Our target was an acyl carrier protein from Flavobacteriaceae: MEESIIKHIEQELANEEIEDGLELTDDLLGSGILDSLGMMKLISFIEEAYSIQVAPEEMVIENFMTVESICKYINSKV

We began with this antibody Fv: VH: QVQLVESGPGRVKPSQTLSLTCTVSGDSISNEEYQWNWIRQPAGKELEWIGRIYATRLVAYNPSLKSRVTISVDRSKNEFSLTLNSVTAADTAVYFCGREREGKGIDYWGQGTLVTVSS VL: AIQMTQSPSTLSASVGDRVTITCRASQDVSNYLAWYQQKPGKAPKLLIYDASTLQSGVPTRFSGSGSGTEFTLTISSLQPDDFASYYCQQGGIYSTFGRGTKVEIK

This is the structural model for those sequences.
């Protein structure tokens, strides 16, 4: 799960190439790795890849801030 | 050109809910380049960031307020709103709405609206 | 939460003085730092973003510097219009403001 999400971010979504690799705890929006559009695409990817639906009350930054948070969120839904 | 205007009741009773609306003109609330913020300032005190909403409807809240805060959008009216539950006298402040571009500060502010919490 | 320590809290100065205000972040905020001017009864006005980029329409006597945890706003020659309060803001996910610096007439 972690590797798949990291690969998708690095290859498809990141604003700039990530030279040292993405860490599980990197702040995706706060560091500028993703902009708002990139985060939207990431959430859409997660919904499709893991067959989940993000409820409106779950659209909070804490669920999507880091790869670690995203994985915990996905696991809570499956 | 771009203008933000806060509206809502100027007075709220303790334990009640504070509700404010920011009306945006000259730009779209759905513009993905920008994030829409609420900020407050008690009389003679510091600015306090309350939270922001992204075009995706993703929200980030000040951790000290998050249990009481909701920020939402109404795309049909080009507005975004603040709800703050269970208010006390400590919530008395001037409330501002603001437009932010991806961590580059708030370039347009409303003029602010005073909300007084009193019996 | 990232704490912003702004100093001094109050500064007395005369027209023509060089004014320096500092802001220290409790964690590295890269260059995501903005400076604002606020006059009584008014909304804040953005002066500087990205630590050192001057907002359009802001006089060139204002400048910002720093990165990481230490930031400075400088007014090279204070003008009558510059007597105001100044705030720094870190633009991370959970944004925070400094407590402000009041620049008042000596």
């Amino acid at each position: 799960m972690e590797e798949s999400i990291i690969k998708h971010i690095e290859q498809e979504l990141a604003n700039e190439e990530i030279e040292d690799g993405l860490e599980l705890t990197d702040d995706l929006l706060g560091s500028g790795i993703l902009d708002s559009l990139g985060m939207m695409k990431l959430i859409s990817f997660i919904e499709e890849a893991y067959s989940i639906q993000v409820a409106p009350e779950e659209m909070v930054i804490e669920n999507f801030m880091t790869v670690e948070s995203i994985c915990k969120y996905i696991n809570s839904k499956v | 050109q771009v203008q933000l205007v806060e509206s809502g009741p100027g007075r709220v009773k303790p334990s009640q809910t504070l509700s404010l609306t920011c009306t945006v003109s000259g730009d779209s609330i759905s513009n993905e380049e920008y994030q829409w913020n609420w900020i407050r300032q008690p009389a003679g005190k510091e600015l306090e960031w309350i939270g922001r909403i992204y075009a995706t409807r993703l929200v980030a809240y000040n951790p000290s307020l998050k249990s009481r805060v909701t920020i939402s959008v109404d795309r049909s009216k080009n507005e975004f709103s603040l709800t703050l539950n269970s208010v006390t006298a400590a919530d008395t402040a001037v409330y501002f709405c603001g437009r932010e571009r991806e961590g580059k500060g708030i370039d347009y502010w409303g003029q602010g609206t005073l909300v007084t919490v009193s019996s | 939460a990232i704490q912003m320590t702004q100093s001094p809290s109050t500064l007395s100065a005369s027209v023509g003085d060089r004014v320096t205000i500092t802001c220290r972040a409790s964690q590295d905020v890269s260059n995501y730092l903005a400076w604002y001017q606020q006059k009584p009864g008014k909304a804040p006005k953005l002066l500087i973003y990205d630590a050192s980029t001057l907002q359009s329409g802001v006089p060139t006597r204002f400048s910002g510097s720093g990165s990481g945890t230490e930031f400075t706003l400088t007014i090279s020659s204070l003008q009558p219009d510059d007597f105001a309060s100044y705030y720094c803001q870190q633009g991370g996910i959970y944004s925070t403001f400094g407590r402000g610096t009041k620049v008042e007439i000596k």

The site was largely helical, with hydrophobic Leu29, Met40, Ile61 and Met65 alongside polar Ser36 and Glu62, and a loop carrying Met59 and Val60. I'll prefix the antibody's heavy- and light-chain residues with H: and L:, leave target residues bare, and number each chain sequentially.

Initially, H:Leu58 in CDR-H2 nestled against Met59, Val60, Ile61 and Phe64, while H:Val59 formed backbone hydrogen bonds with Met59 and Ile61. All structures and outcomes here were computed, not measured.

## Variant 1

With H:L58F alone, predicted affinity decreased. The variant could not be placed reliably, so its contacts were unknown. Perhaps a rigid aromatic ring fitted poorly where leucine had met Met59, Val60, Ile61 and Phe64.

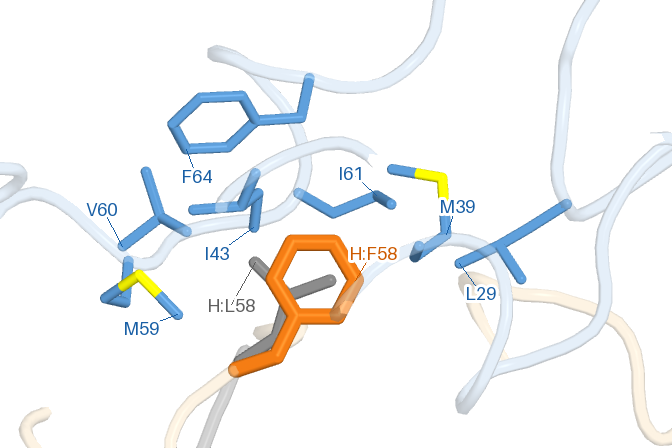
H:L58F near Met59, Ile61 and Phe64, with the old side chain gray, the new one orange and target residues blue. These views use one predicted model apiece and draw its polar contacts as dashes; the text follows the consensus of the predictions, so the two can differ.

## Variant 2

H:R57M/H:L58W/L:Y94H made the modelled interaction much weaker. No dependable structure emerged. Tryptophan may have crowded leucine's space, and histidine may have missed tyrosine's hydrogen bond to Glu62.

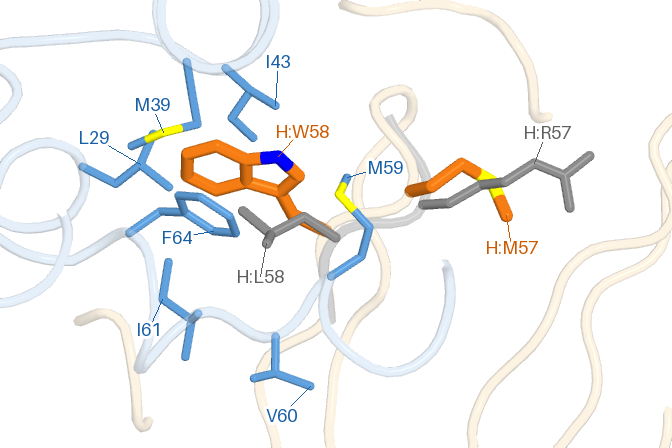
H:L58W/H:R57M overlaid on the earlier pose, near Ile43, Met59 and Phe64.

## Variant 3

Predicted affinity fell sharply with H:Y54R. Tyrosine had rested on Leu29, and a charge plausibly suited that greasy neighbour badly, though arginine's position was uncertain.

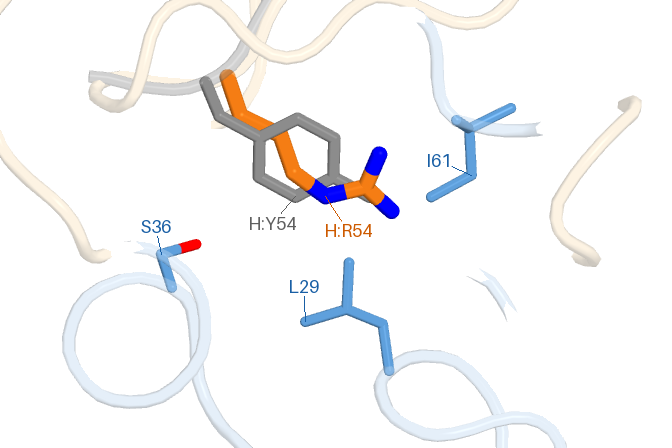
H:Y54R with Leu29, Ser36 and Ile61.

## Variant 4

For H:L58I/H:A60G/L:Y32N, predicted binding was reduced. The new contacts were unresolved, but glycine removed the methyl group of an alanine that had touched Ile61, and isoleucine branched differently from leucine.

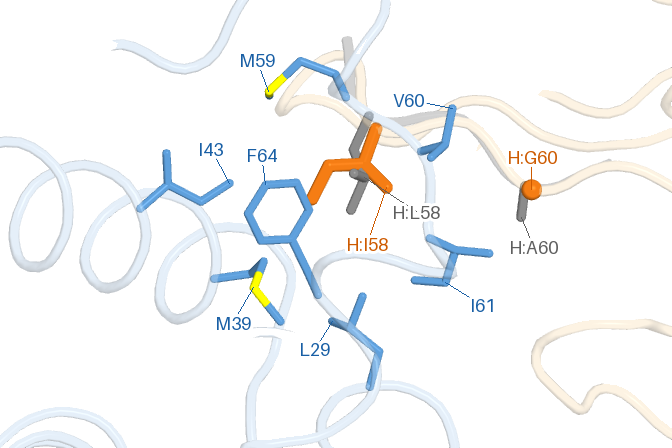
H:L58I/H:A60G near Val60, Ile61 and Phe64.

## Variant 5

H:T56K/H:L58W/H:V59F was expected to reduce affinity greatly. Each replacement enlarged a residue facing Met40 or the Met59 loop. Crowding was conceivable, but no trustworthy pose confirmed it.

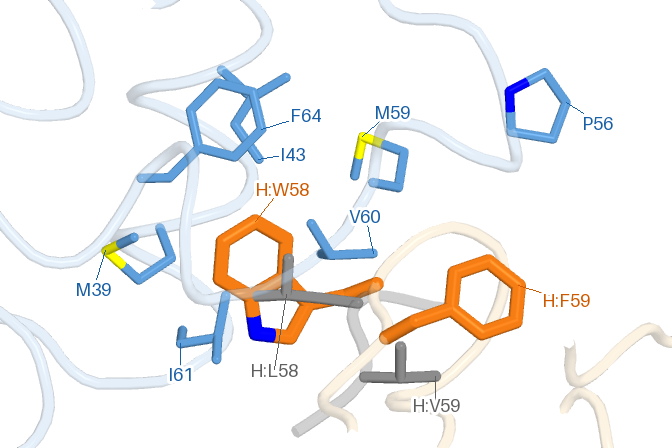
H:L58W/H:V59F beside Pro56, Met59, Val60 and Ile61.

## Variant 6

Next came H:V59T/H:A60D/L:I93L, and predicted affinity was lower. The binding geometry was unclear. Putting aspartate where alanine had met Ile61 might have incurred the cost of burying a charge.

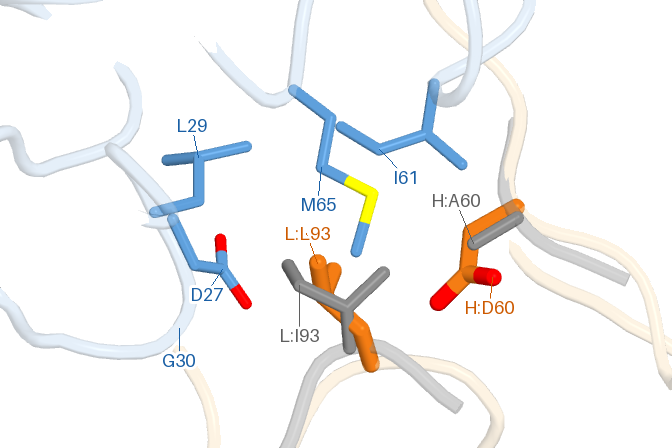
L:I93L/H:A60D near Leu29, Ile61 and Met65.

## Variant 7

The modelled interaction got far weaker with H:E102H/L:I93L/L:Y94I. H:Glu102 had hydrogen-bonded to Ser36, and L:Tyr94 to Glu62. Isoleucine's side chain cannot make such a bond, although without a reliable pose the cause stayed open.

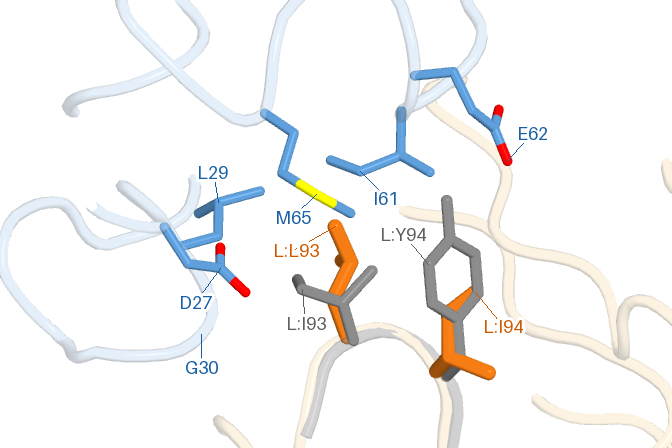
L:I93L/L:Y94I superimposed on the earlier pose, with Ile61, Glu62 and Met65.

## Variant 8

H:G103F greatly increased predicted affinity and replaced the starting design as the baseline. Glycine had made no lasting contact from this CDR-H3 position, whereas phenylalanine reached Leu29. Covering that hydrophobic side chain probably helped.

CDR-H2 adjusted too: H:Ala55 took over from H:Thr56 against Met40, and H:Arg57 settled on Met59 and formed a salt bridge with Glu47.

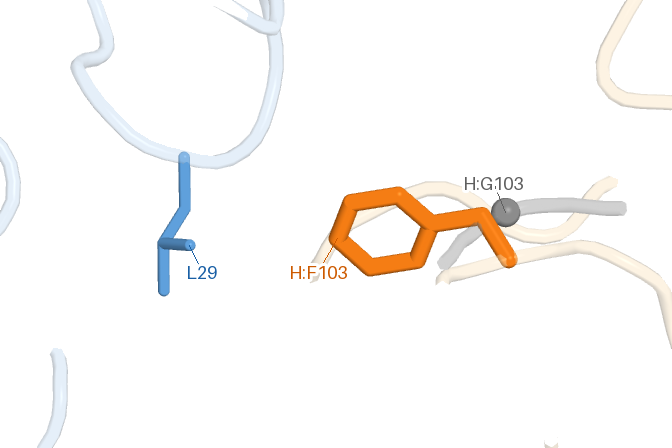
H:G103F with Leu29.

## Variant 9

On that baseline, H:K104S reduced predicted binding. Neither lysine nor serine steadily touched the target, but the recent CDR-H2 adjustments reversed, including the Glu47 salt bridge. That suggested an indirect effect.

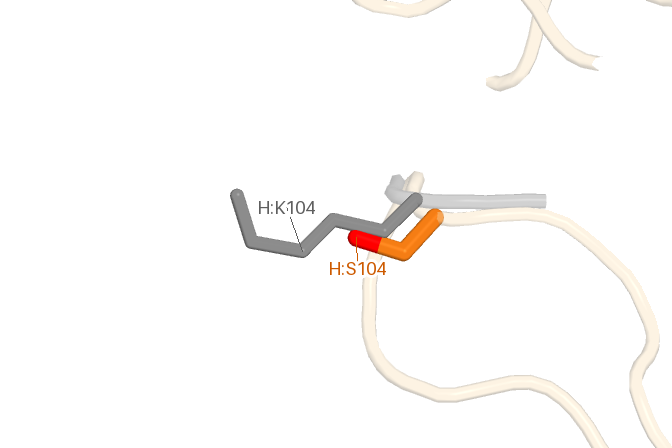
H:K104S, with no target residue close enough to draw.

## Variant 10

H:A55V/L:I93P/L:Y94S weakened the modelled interaction. Valine kept alanine's contact with Met40. In CDR-L3, however, proline let go of Ile61 and Met65, and serine lost tyrosine's packing and its bond to Glu62. Uncovering that patch was the likely cost.

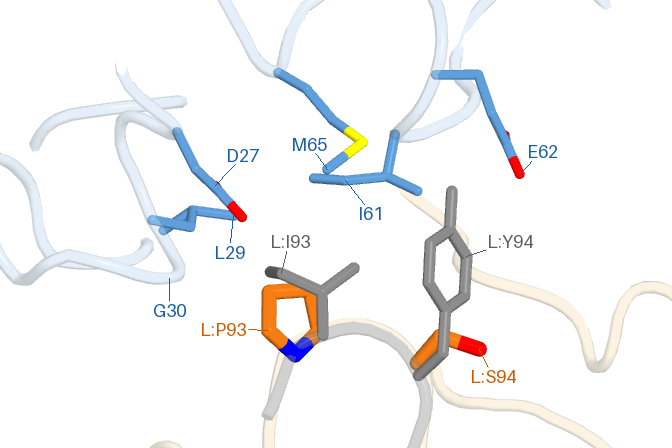
L:I93P/L:Y94S near Leu29, Ile61, Glu62 and Met65.

## Variant 11

Predicted affinity was much lower for H:Y54F/H:L58F/L:Y94S. No credible pose was available to explain it. Still, phenylalanine in place of H:Leu58 had already fared poorly alone, and serine lacked tyrosine's reach toward Glu62.

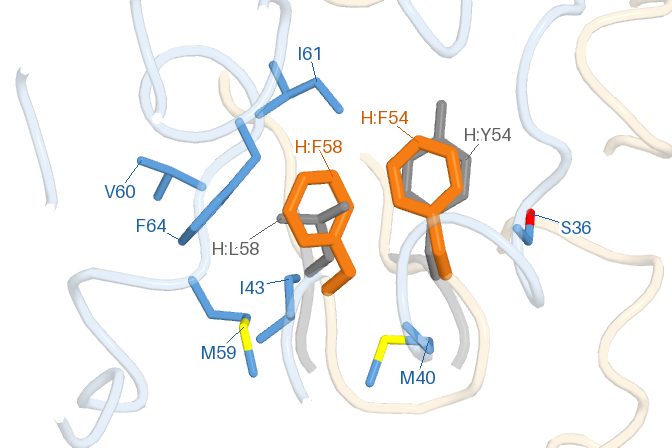
H:L58F/H:Y54F among Ser36, Met40, Ile43 and Ile61.

## Variant 12

With H:R57S/H:V59A, predicted binding was greatly reduced. Serine only grazed Met59, giving up arginine's packing there and on Met40, plus the Glu47 salt bridge. Alanine preserved valine's backbone hydrogen bonds but lost its packing against Val60. Backbone pairing apparently needed side-chain support.

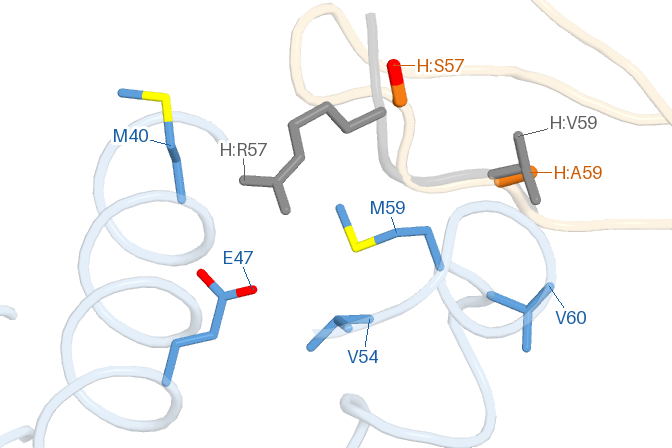
H:V59A/H:R57S with Met40, Glu47, Met59 and Val60.

## Variant 13

H:Y54L/L:I93T improved predicted binding and became the baseline. H:Leu54 lay against Ser36, whereas tyrosine had touched Leu29. L:Thr93 retained isoleucine's contacts with Ile61 and Met65, but traded packing on Leu29 and Gly30 for hydrogen bonds to Asp27 and the Gly30 backbone.

Threonine, with both a methyl and a hydroxyl, seemed suited to this boundary between polar and greasy surfaces, though neither replacement was tested alone. The gain came despite losing the Glu47 salt bridge.

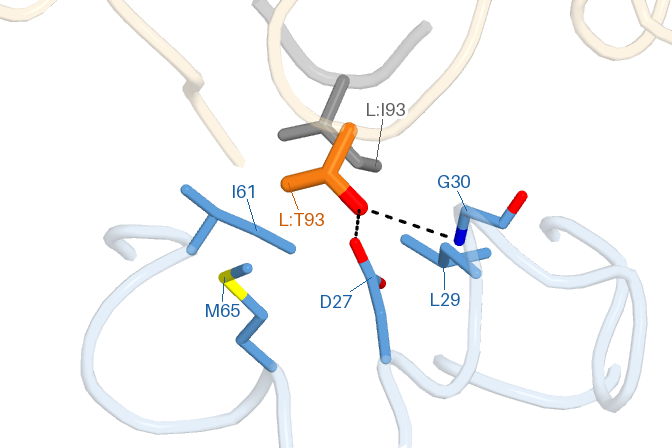
L:I93T with Asp27, Gly30, Ile61 and Met65.

## Variant 14

Predicted affinity decreased steeply with H:R57N/H:V59Y/H:A60L. Asparagine left Met40 and scarcely reached Met59. Tyrosine kept the backbone bonds but not the Val60 packing, while leucine still met Ile61. The losses echoed variant 12 and may have shared its cause.

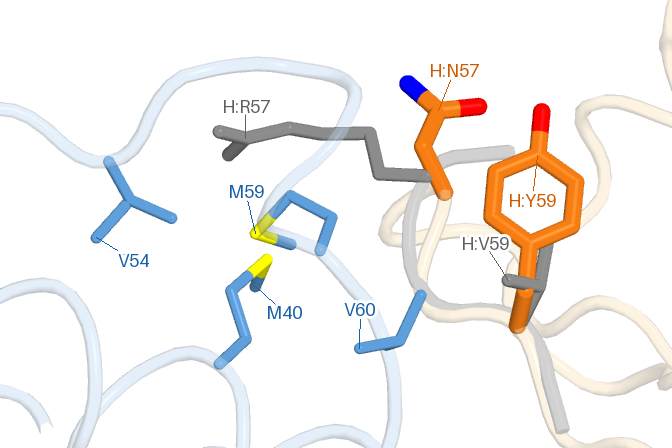
H:V59Y/H:R57N near Met40, Met59 and Val60.

## Variant 15

H:R57F/H:L58I left the modelled interaction far weaker. Isoleucine added contacts with Met39 and Ile43, but phenylalanine lost arginine's hold on Met40 and only brushed Met59. Arginine's long, flexible chain may have followed those methionines better than a ring could.

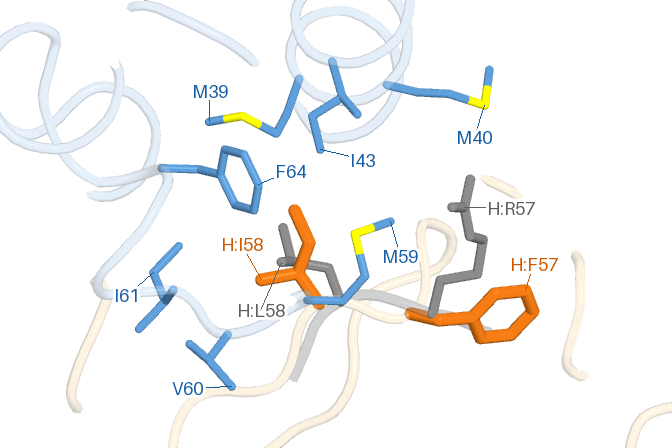
H:L58I/H:R57F among Met39, Met40, Ile43 and Met59.

## Variant 16

H:A55Q/L:Y32R/L:G91L was expected to enhance affinity, and all three replacements entered the baseline. Glutamine kept alanine's Met40 contact, extended to Leu37 and hydrogen-bonded to Ser36, which lost its bond to H:Gln35. In CDR-L1, arginine exchanged tyrosine's packing on Ser31 for hydrogen bonds to the Leu29 and Gly30 backbone.

Like the glycine before it, L:Leu91 made no persistent contact. The long hydrogen-bond donors offered a plausible explanation, but individual contributions could not be separated.

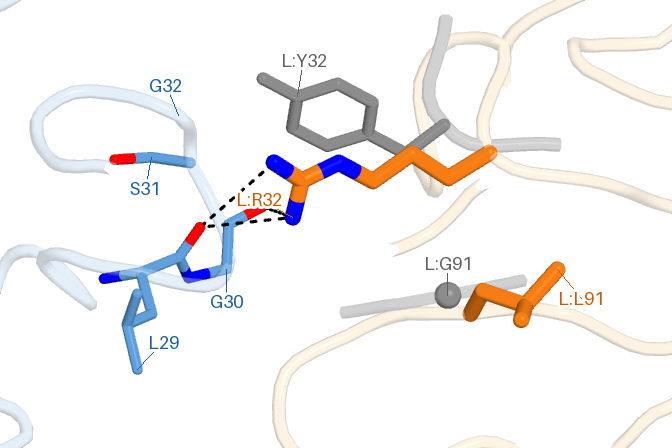
L:Y32R/L:G91L with Leu29, Gly30, Ser31 and Gly32.

## Variant 17

After H:R57K/H:V59I/L:T93L, predicted affinity was far lower. Lysine held Met59 but not Met40, and isoleucine lost the Val60 packing. Leucine gained Leu29 but surrendered threonine's bonds to Asp27 and Gly30, and the H:Gln55 bond to Ser36 also disappeared. New hydrophobic contact seemingly could not repay those losses.

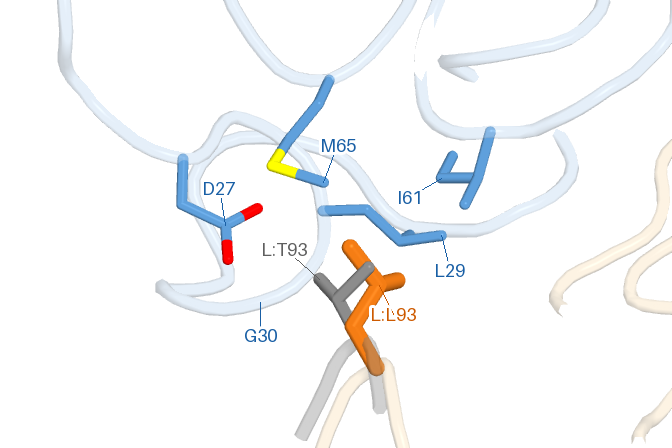
L:T93L with Asp27, Leu29, Gly30 and Met65.

## What the predictions favored

The best design was variant 16, carrying H:Y54L/H:A55Q/H:G103F/L:Y32R/L:G91L/L:I93T. Its interface was confidently modelled, and its predicted affinity was far higher than the starting design's.

Its sequence was: VH: QVQLVESGPGRVKPSQTLSLTCTVSGDSISNEEYQWNWIRQPAGKELEWIGRILQTRLVAYNPSLKSRVTISVDRSKNEFSLTLNSVTAADTAVYFCGREREFKGIDYWGQGTLVTVSS VL: AIQMTQSPSTLSASVGDRVTITCRASQDVSNRLAWYQQKPGKAPKLLIYDASTLQSGVPTRFSGSGSGTEFTLTISSLQPDDFASYYCQQLGTYSTFGRGTKVEIK

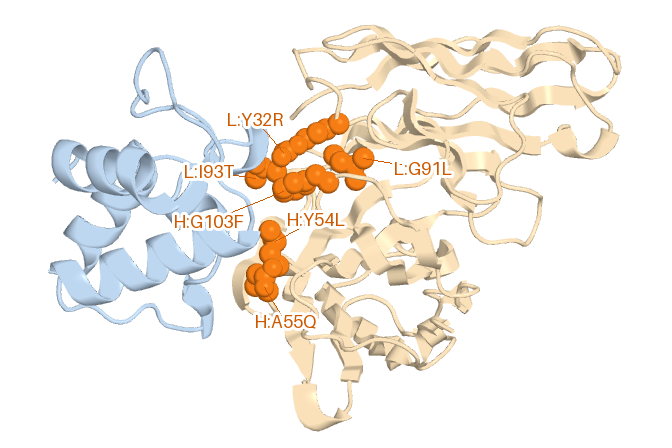
The whole final complex, with the target pale blue, the binder pale orange and side chains differing from the start as orange spheres.

So what did this target want? The predictions favored hydrophobic cover for Leu29 from H:Phe103, the only gain traced to a single replacement. Along Met40 and the Met59 loop, they favored long H:Arg57, aliphatic H:Leu58, compact H:Val59 with its backbone pairing, and small H:Ala60.

Around that core, they preferred hydrogen-bonding side chains: H:Gln55 and H:Glu102 at Ser36, L:Arg32 at the Leu29 and Gly30 backbone, L:Thr93 at Asp27, and aromatic L:Tyr94 at Glu62. Most of these preferences came from combined replacements, so treat them as tentative.

They argued against aromatic bulk in place of H:Leu58, arginine in place of H:Leu54, and swapping the CDR-L3 hydroxyls for plain hydrocarbon. They also discouraged even conservative changes that gave up packing on Met40 and Val60.